# Minibinder replacements against an Xre family regulator

The target is a DNA-binding Xre family transcriptional regulator from Acetobacteroides, possibly a single domain of it: MLKLNLHRILTLRGIENPYSHLRSKGYQRHKITNLMQGKNATVNLEELEYLCEAYGCTPNDLLEWTPSKKNENNESHPLQPLRRSKMPVSIYKIIETLPPDRLEELERYILEKDGK

The starting design is a 93-residue, three-helix minibinder: HSSEEAERLIREIEELFEEIVELYRRIKASPKFSRAQKKLALADVIIFRIEFDEIKKRAGGKGSVEELRRFKEKAERLKRELRRMLEAAERSQ

Co-folded model of the target and the binder:
């Protein structure tokens, strides 16, 4: 499924309260939910251009593809470039829940290793 | 030939990863970024490294050049994302 992931971009830009931020921009509640959750999202091209300008991104940064079960192993699928992760576990969830000392350990092990 | 292309792509992705790590270290060291920003950036870099290690295990197989080209595009996107984080923080000054 292809979806909008505006929440991720707003987080990357340091916006602590994305909902309140978008309300201050004039978005109605149901529109914010659609833009942030990606469910039944509708965005016209003018709105897409605005979002890219306002938050310094491209349409490919806002769109995320999660393959259906039949497409999980289809490496030639044209939407593969929009697939953010192939892993069955959520690294984002793991990073959110690790204690700080374990997080720094993981970071050092993964990022400072040059050899395999 | 395709073996030479796969090896070149791996080297190019390794160079991109070095740049990505440098950008991440700048983000981590800066007081301008929140914990949420730093954690999201870290998660993206960890995902990239794990997937790169997996792709390298398949290097030389059928379709590996196409997979490496797509992965290089993902690496370039991650590099741009991290660079844009840093640029946005500089503009808020």
């Amino acid at each position: 499924m292809l979806k909008l992931n505006l929440h991720r971009i707003l987080t990357l830009r340091g916006i602590e309260n994305p909902y309140s931020h978008l309300r201050s921009k004039g978005y109605q509640r149901h529109k914010i939910t659609n833009l942030m959750q990606g469910k039944n999202a509708t965005v016209n091209l003018e709105e897409l251009e605005y979002l890219c300008e306002a938050y310094g991104c491209t349409p490919n940064d806002l769109l995320e593809w999660t393959p259906s079960k039949k497409n999980e192993n289809n490496e030639s699928h044209p939407l593969q470039p929009l697939r953010r992760s192939k892993m069955p576990v959520s690294i984002y969830k793991i990073i959110e829940t690790l204690p700080p000392d374990r997080l720094e350990e993981l970071e050092r092990y993964i990022l400072e290793k040059d050899g395999k | 030939h395709s073996s030479e292309e796969a090896e070149r792509l791996i080297r190019e992705i390794e160079e991109l990863f070095e740049e990505i790590v440098e950008l991440y270290r700048r983000i981590k060291a800066s007081p301008k970024f929140s914990r949420a920003q730093k954690k999201l950036a870290l998660a993206d870099v960890i995902i990239f490294r794990i997937e790169f290690d997996e792709i390298k295990k398949r290097a030389g197989g059928k379709g590996s050049v196409e997979e490496l080209r797509r992965f290089k595009e993902k690496a370039e996107r991650l590099k741009r994302e991290l660079r844009r984080m840093l640029e946005a923080a500089e503009r808020s000054q």

Binder helix 2 lies along a largely nonpolar target surface that includes Leu12, Met87, Ile91, Tyr92, Ile95 and Ile110, with Arg8 alongside. Helix 1 reaches target Glu107 and Leu111, while helix 3 faces target Asn60, Asp61 and the stretch from Glu75 to Lys86.

All structures and binding outcomes here are computed, and none comes from an experiment. Each mutant is built on and compared with the working design, the best one so far.

## Mutant 1

The combination p.Arg25Phe, p.Gln37Asp, p.Leu40Ile and p.Ile47Leu is strongly disfavored by the calculation. Originally, binder Gln37 hydrogen-bonds to the target Leu12 backbone, Leu40 and Ile47 both meet target Tyr92, and Arg25 grazes target Leu111. The mutant cannot be placed reliably, so its contacts cannot identify the cause.

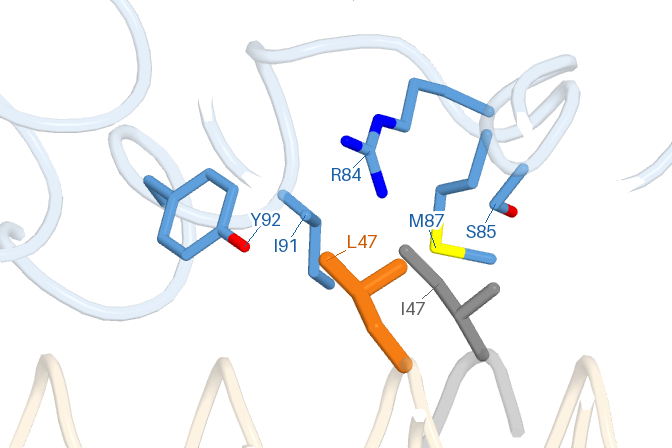
The p.Ile47Leu replacement near target Met87, Ile91 and Tyr92, with the old side chain gray, the new one orange and target residues blue. Only one of the repeated predictions is pictured each time, with dashes for its possible hydrogen bonds; only those that persist from model to model count as bonds in the text.

## Mutant 2

With p.Ile47Leu and p.Glu73Tyr, predicted binding is essentially unchanged. Binder Leu47 keeps target Ser85, Met87 and Ile91 but loses Tyr92. On helix 3, Tyr73 rests against target Pro81 and hydrogen-bonds to Asn60, without net benefit. Leucine at 47 thus seems unlikely to explain mutant 1 alone.

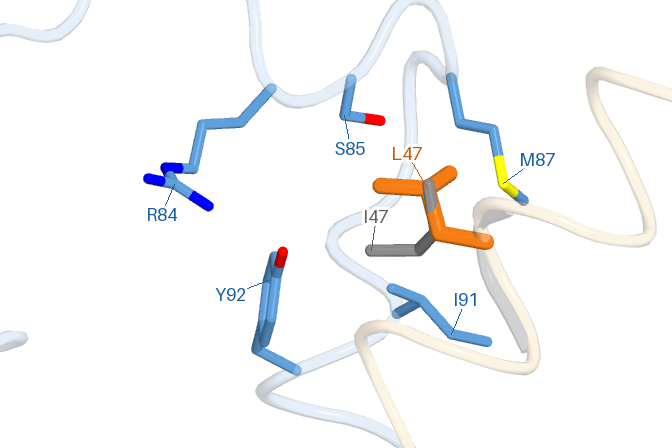
The p.Ile47Leu replacement beside target Ser85, Met87, Ile91 and Tyr92.

## Mutant 3

The predicted effect of p.Arg91Ala is neutral. Neither side chain at this position, near the end of binder helix 3, holds a lasting contact with the target.

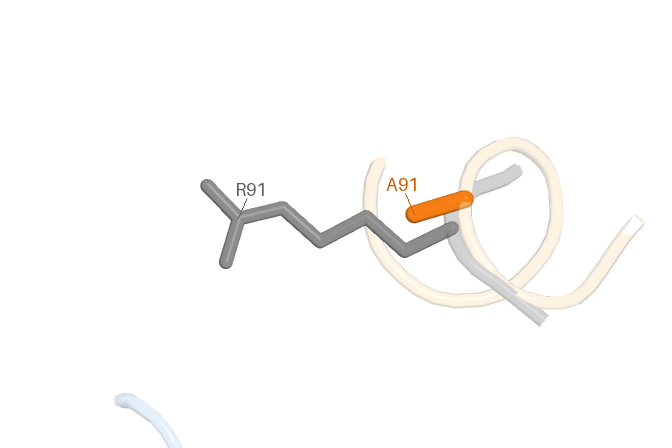
The p.Arg91Ala replacement, with no target residue close enough to draw.

## Mutant 4

Together, p.Ala36Asp and p.Gln37Lys make a much poorer predicted binder. Both put charge at the start of helix 2, where Ala36 brushes target Thr11 and Gln37 meets target Leu12 and Gly14. No dependable pose emerges. As in mutant 1, losing the glutamine is a suspect, but it is not isolated.

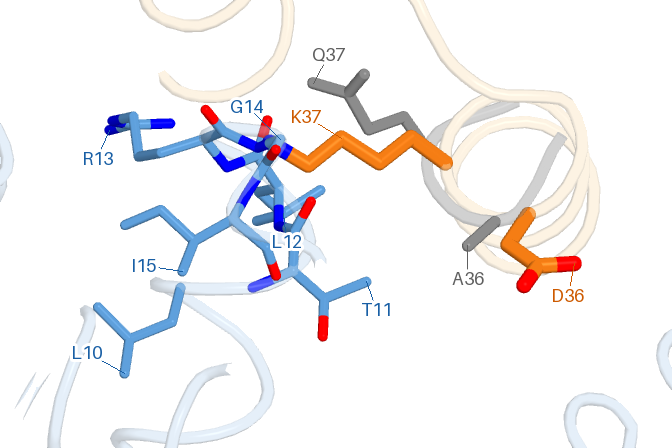
The p.Gln37Lys and p.Ala36Asp replacements, laid onto the earlier pose near target Thr11, Leu12 and Gly14.

## Mutant 5

The p.Ile47Met mutant comes out level in the prediction. The flexible methionine keeps target Ser85 and Met87 but gives up Ile91 and Tyr92. Binder Ala43 picks up target Ile91, which may compensate.

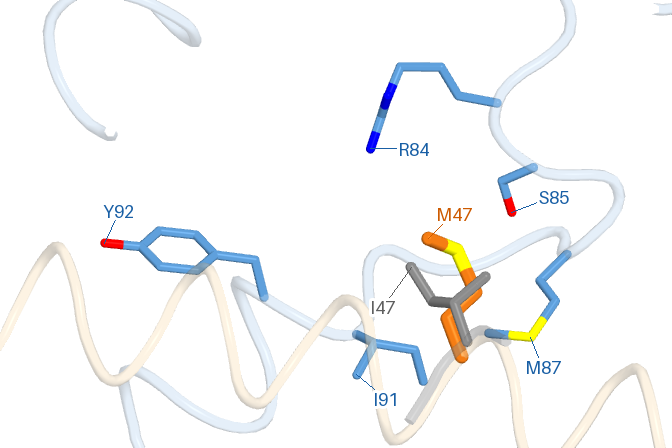
The p.Ile47Met replacement near target Ser85, Met87, Ile91 and Tyr92.

## Mutant 6

The pair p.Asp44Ile and p.Ile47Trp is predicted to bind far worse. Binder Asp44 forms a salt bridge with target Arg8 and a hydrogen bond with Tyr92, and isoleucine can supply neither. Tryptophan may also crowd position 47, but without a trustworthy pose both explanations remain tentative.

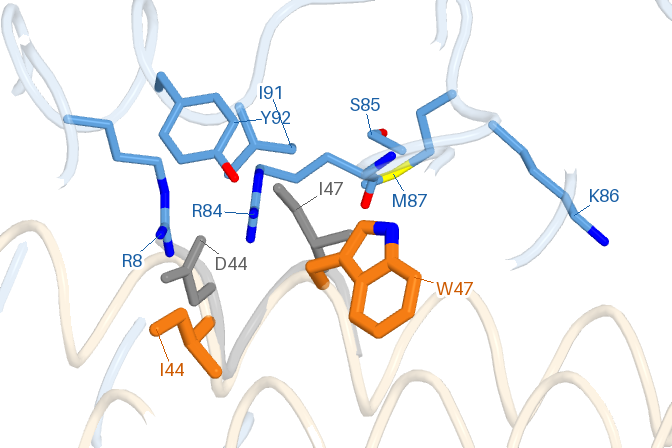
The p.Ile47Trp and p.Asp44Ile replacements, laid onto the earlier pose near target Arg8, Met87 and Tyr92.

## Mutant 7

On its own, p.Ala88Ile is favored by the calculation and enters the working design. Late in helix 3, alanine only just reaches target Arg13, whereas isoleucine lies against both Arg13 and Gly56. The larger nonpolar side chain probably fills open space at the interface edge.

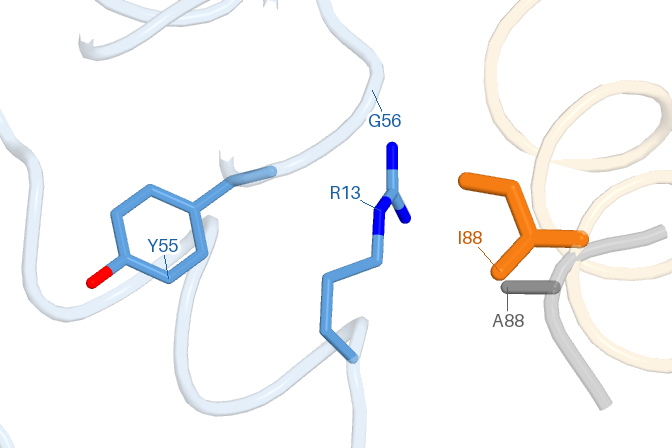
The p.Ala88Ile replacement beside target Arg13, Tyr55 and Gly56.

## Mutant 8

The calculation is indifferent to p.Ile47Glu. Glutamate still touches target Met87 and Ile91 and adds a hydrogen bond to the Ile91 backbone, while losing Ser85 and Tyr92. Tolerance of a charge suggests that this position is not tightly buried.

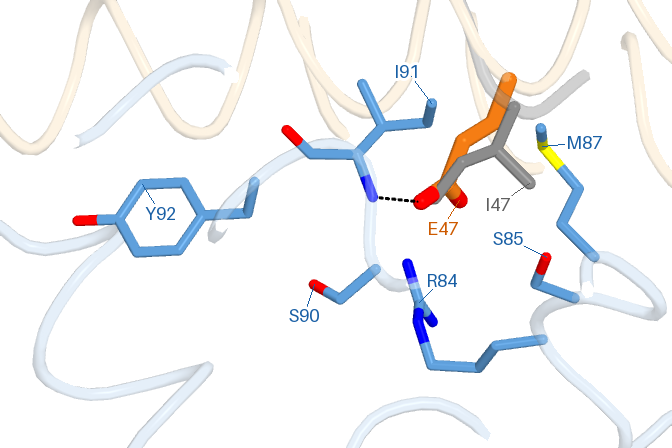
The p.Ile47Glu replacement near target Met87, Ile91 and Tyr92.

## Mutant 9

Combining p.Glu18Lys with p.Ile88Phe leaves predicted binding about where it is. Position 18, on helix 1, has no persistent target partner in either form. Binder Phe88 retains target Arg13 and trades Gly56 for Tyr55, so nonpolar bulk may matter more than exact shape. Ile88 stays.

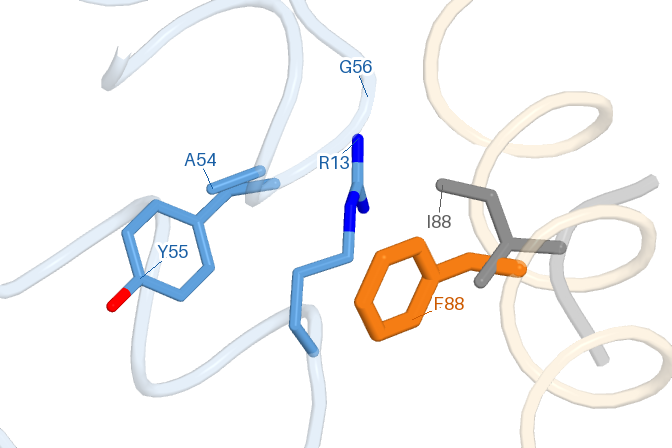
The p.Ile88Phe replacement near target Arg13, Tyr55 and Gly56.

## Mutant 10

Carrying p.Arg70His and p.Arg77Met on helix 3, this mutant is a better predicted binder and becomes the working design. Binder His70 keeps target Ser76, Gln80 and Pro81, and its backbone hydrogen-bond partner shifts from target Ser76 to His77.

Binder Arg77 makes several hydrogen bonds to the target backbone but sits near target Arg84, another positive charge. Met77 instead nestles against target Asn60, Pro81 and Leu82. Less repulsion and nonpolar packing could explain the gain, though neither replacement is tested alone.

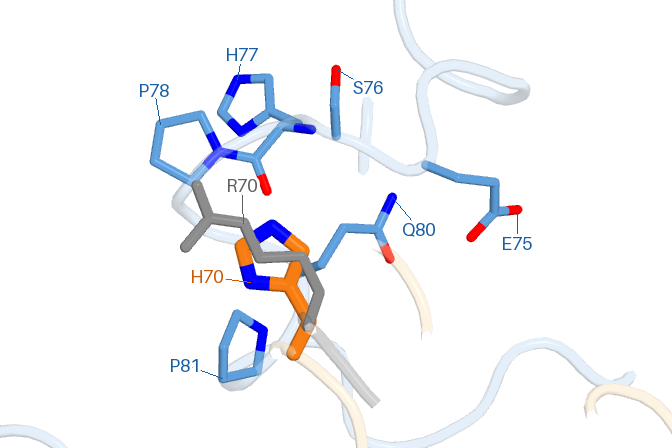
The p.Arg70His replacement near target Ser76, His77, Gln80 and Pro81.

## Mutant 11

No appreciable change in predicted binding follows p.Glu73Ile. Both side chains lean on target Pro81, as tyrosine does in mutant 2, so this contact appears undemanding.

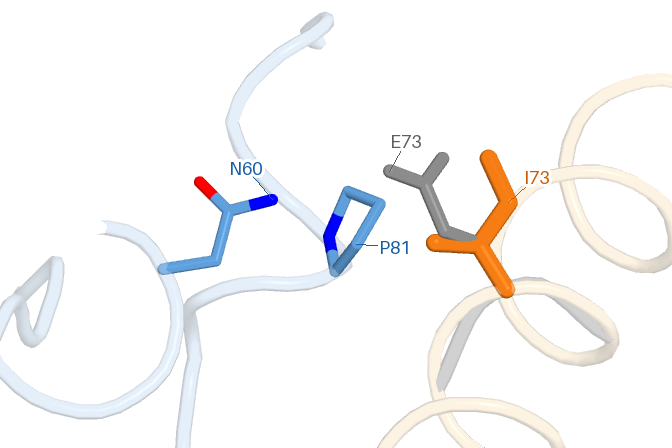
The p.Glu73Ile replacement beside target Asn60 and Pro81.

## Mutant 12

The set p.Phe17Lys, p.Ala36Lys, p.Leu40Tyr and p.Asp44Glu comes out ahead in the prediction, and all four join the working design. Binder Lys17 gives up a marginal contact with target Leu111, while Lys36 reaches farther than alanine to lie against target Thr11. Binder Tyr40 keeps target Thr11 and Tyr92 but releases Leu12.

The longer Glu44 preserves the salt bridge to target Arg8 and the hydrogen bond to Tyr92, and adds packing against that tyrosine. Fuller coverage of target Thr11 and Tyr92 may be responsible, but the credit cannot be divided.

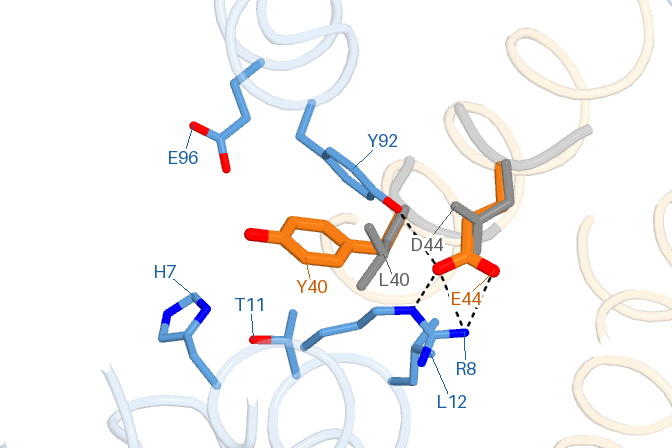
The p.Leu40Tyr and p.Asp44Glu replacements near target Arg8, Thr11, Leu12 and Tyr92.

## Mutant 13

For p.Tyr40Leu with p.Met77Tyr, the predicted effect is negative. Binder Leu40 regains target Leu12. Tyr77 hydrogen-bonds to target Asn60 but loses Leu82, and binder Lys74 loses its packing against target Pro81. The rigid ring may fit less well than methionine, or the reversion at 40 may carry the cost.

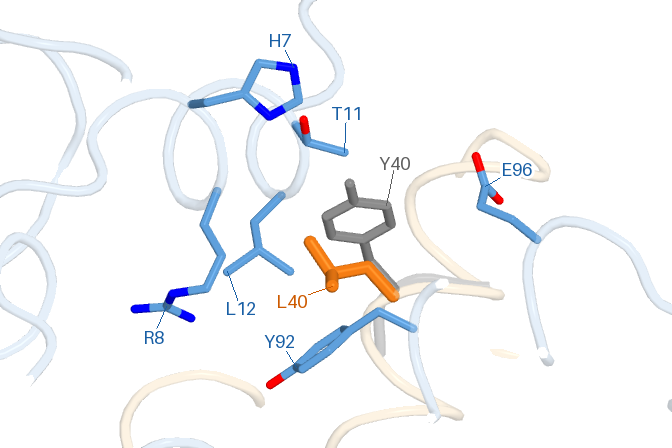
The p.Tyr40Leu replacement near target Thr11, Leu12 and Tyr92.

## Mutant 14

With p.Tyr40Asn, p.Leu42Tyr, p.Val45Leu and p.Glu73Ile, the design falls far behind in the prediction. The small, polar Asn40 only skims target Thr11, Leu12 and Tyr92, and binder Leu45 loses valine's contact with target Ile110. Binder Tyr42 adds packing and a backbone hydrogen bond at target Leu106, while Ile73 keeps target Pro81.

Since p.Glu73Ile is neutral alone, the helix 2 replacements are the likelier cause, perhaps through looser packing at 40 and 45.

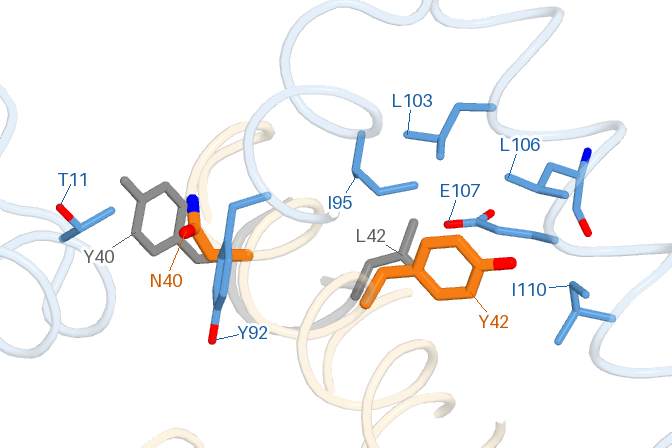
The p.Leu42Tyr and p.Tyr40Asn replacements near target Thr11, Tyr92, Ile95 and Leu106.

## Mutant 15

The calculation heavily disfavors p.Arg25Gln, p.Tyr40Phe, p.Glu44Pro and p.Glu67Lys together. The pose shifts: binder Pro44 meets target Pro88 instead of Arg8 and Tyr92, and Phe40 swaps target Tyr92 for Met87. Binder Gln25 touches target Leu111 without arginine's hydrogen bond, and Lys67 forfeits the salt bridge to target Lys86.

Proline removes the acid and may distort helix 2, making it a plausible but unproven cause.

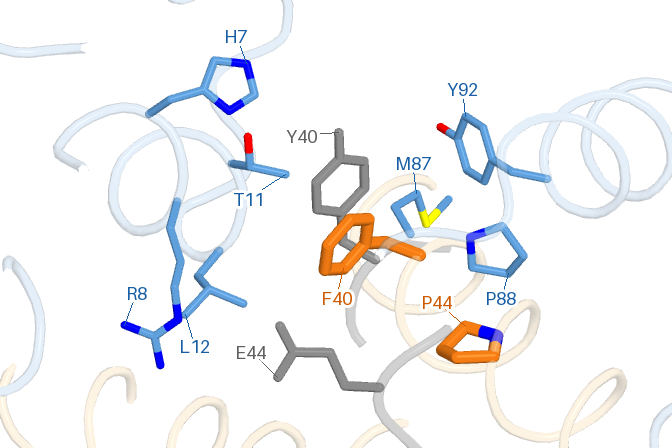
The p.Tyr40Phe and p.Glu44Pro replacements near target Arg8, Met87, Pro88 and Tyr92.

## Mutant 16

The mutant bearing p.Lys28Glu, p.Gln37Arg, p.Ile47Val and p.Ile50Leu is predicted to bind worse. On helix 1, Glu28 turns a salt bridge with target Glu107 into a meeting of like charges. The shorter Val47 loses target Met87 and Tyr92, and binder Glu44 also parts from Tyr92.

Binder Arg37 preserves the hydrogen bond to target Leu12, and Leu50 keeps target Met87. The charge reversal and thinner packing therefore seem the likelier costs.

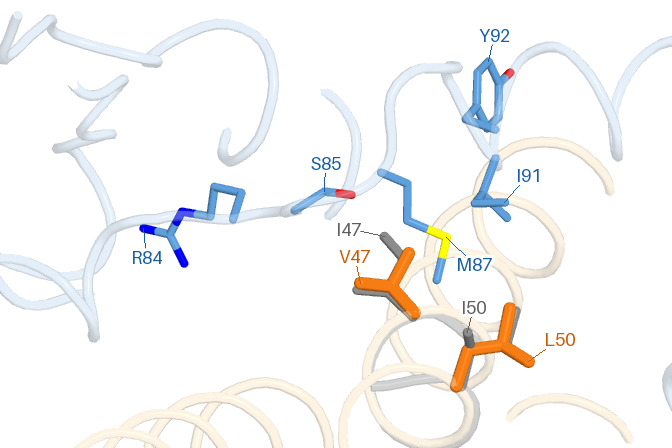
The p.Ile47Val and p.Ile50Leu replacements near target Ser85, Met87, Ile91 and Tyr92.

## Mutant 17

The conservative p.Arg25Lys is neither favored nor disfavored by the calculation. Lysine rests against target Leu111 instead of hydrogen-bonding to its backbone, suggesting that this bond is dispensable. Arg25 stays.

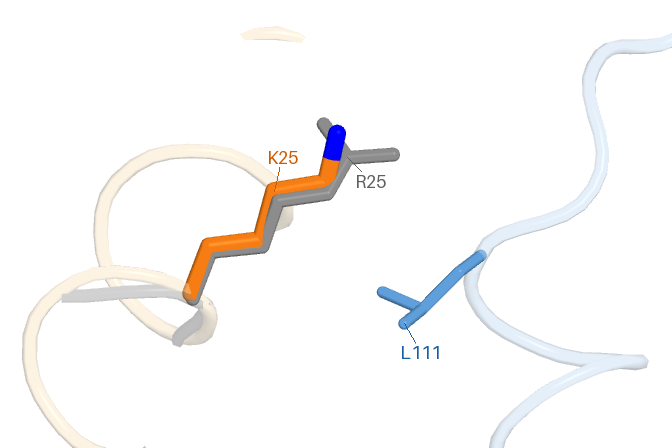
The p.Arg25Lys replacement beside target Leu111.

## The final design and the target's preferences

The best design overall is mutant 12, which also carries the replacements from mutants 7 and 10. It is a far better predicted binder than the start, and its interface is modelled with confidence.

Its sequence is: HSSEEAERLIREIEELKEEIVELYRRIKASPKFSRKQKKYALAEVIIFRIEFDEIKKRAGGKGSVEELRHFKEKAEMLKRELRRMLEIAERSQ

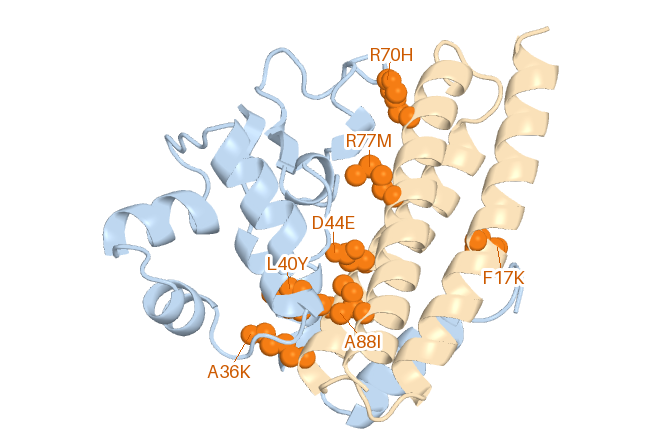
The final complex, with the target pale blue, the binder pale orange and side chains that differ from the start as orange spheres.

The predictions favor an intact helix 2 presenting nonpolar side chains at binder positions 42, 43, 45, 46 and 50 to the target surface from Met87 to Ile110, although these positions are little explored. They also favor a bulky residue at 40, tyrosine in the best design, and an acid at 44 to engage target Arg8 and Tyr92. Binder Gln37 at the target Leu12 backbone and Lys28 opposite target Glu107 appear worth keeping.

On helix 3, a large nonpolar residue at 88 against target Arg13 has the clearest support, and His70 with Met77 is favored as a pair around target Pro81. Binder position 47 accepts isoleucine, leucine, methionine or glutamate, while 73 and 91 appear permissive.

The predictions argue against losing the acid at 44, placing proline in helix 2, putting a small polar residue at 40 or facing target Glu107 with another acid. Each of these cautions rests on mutants with several replacements.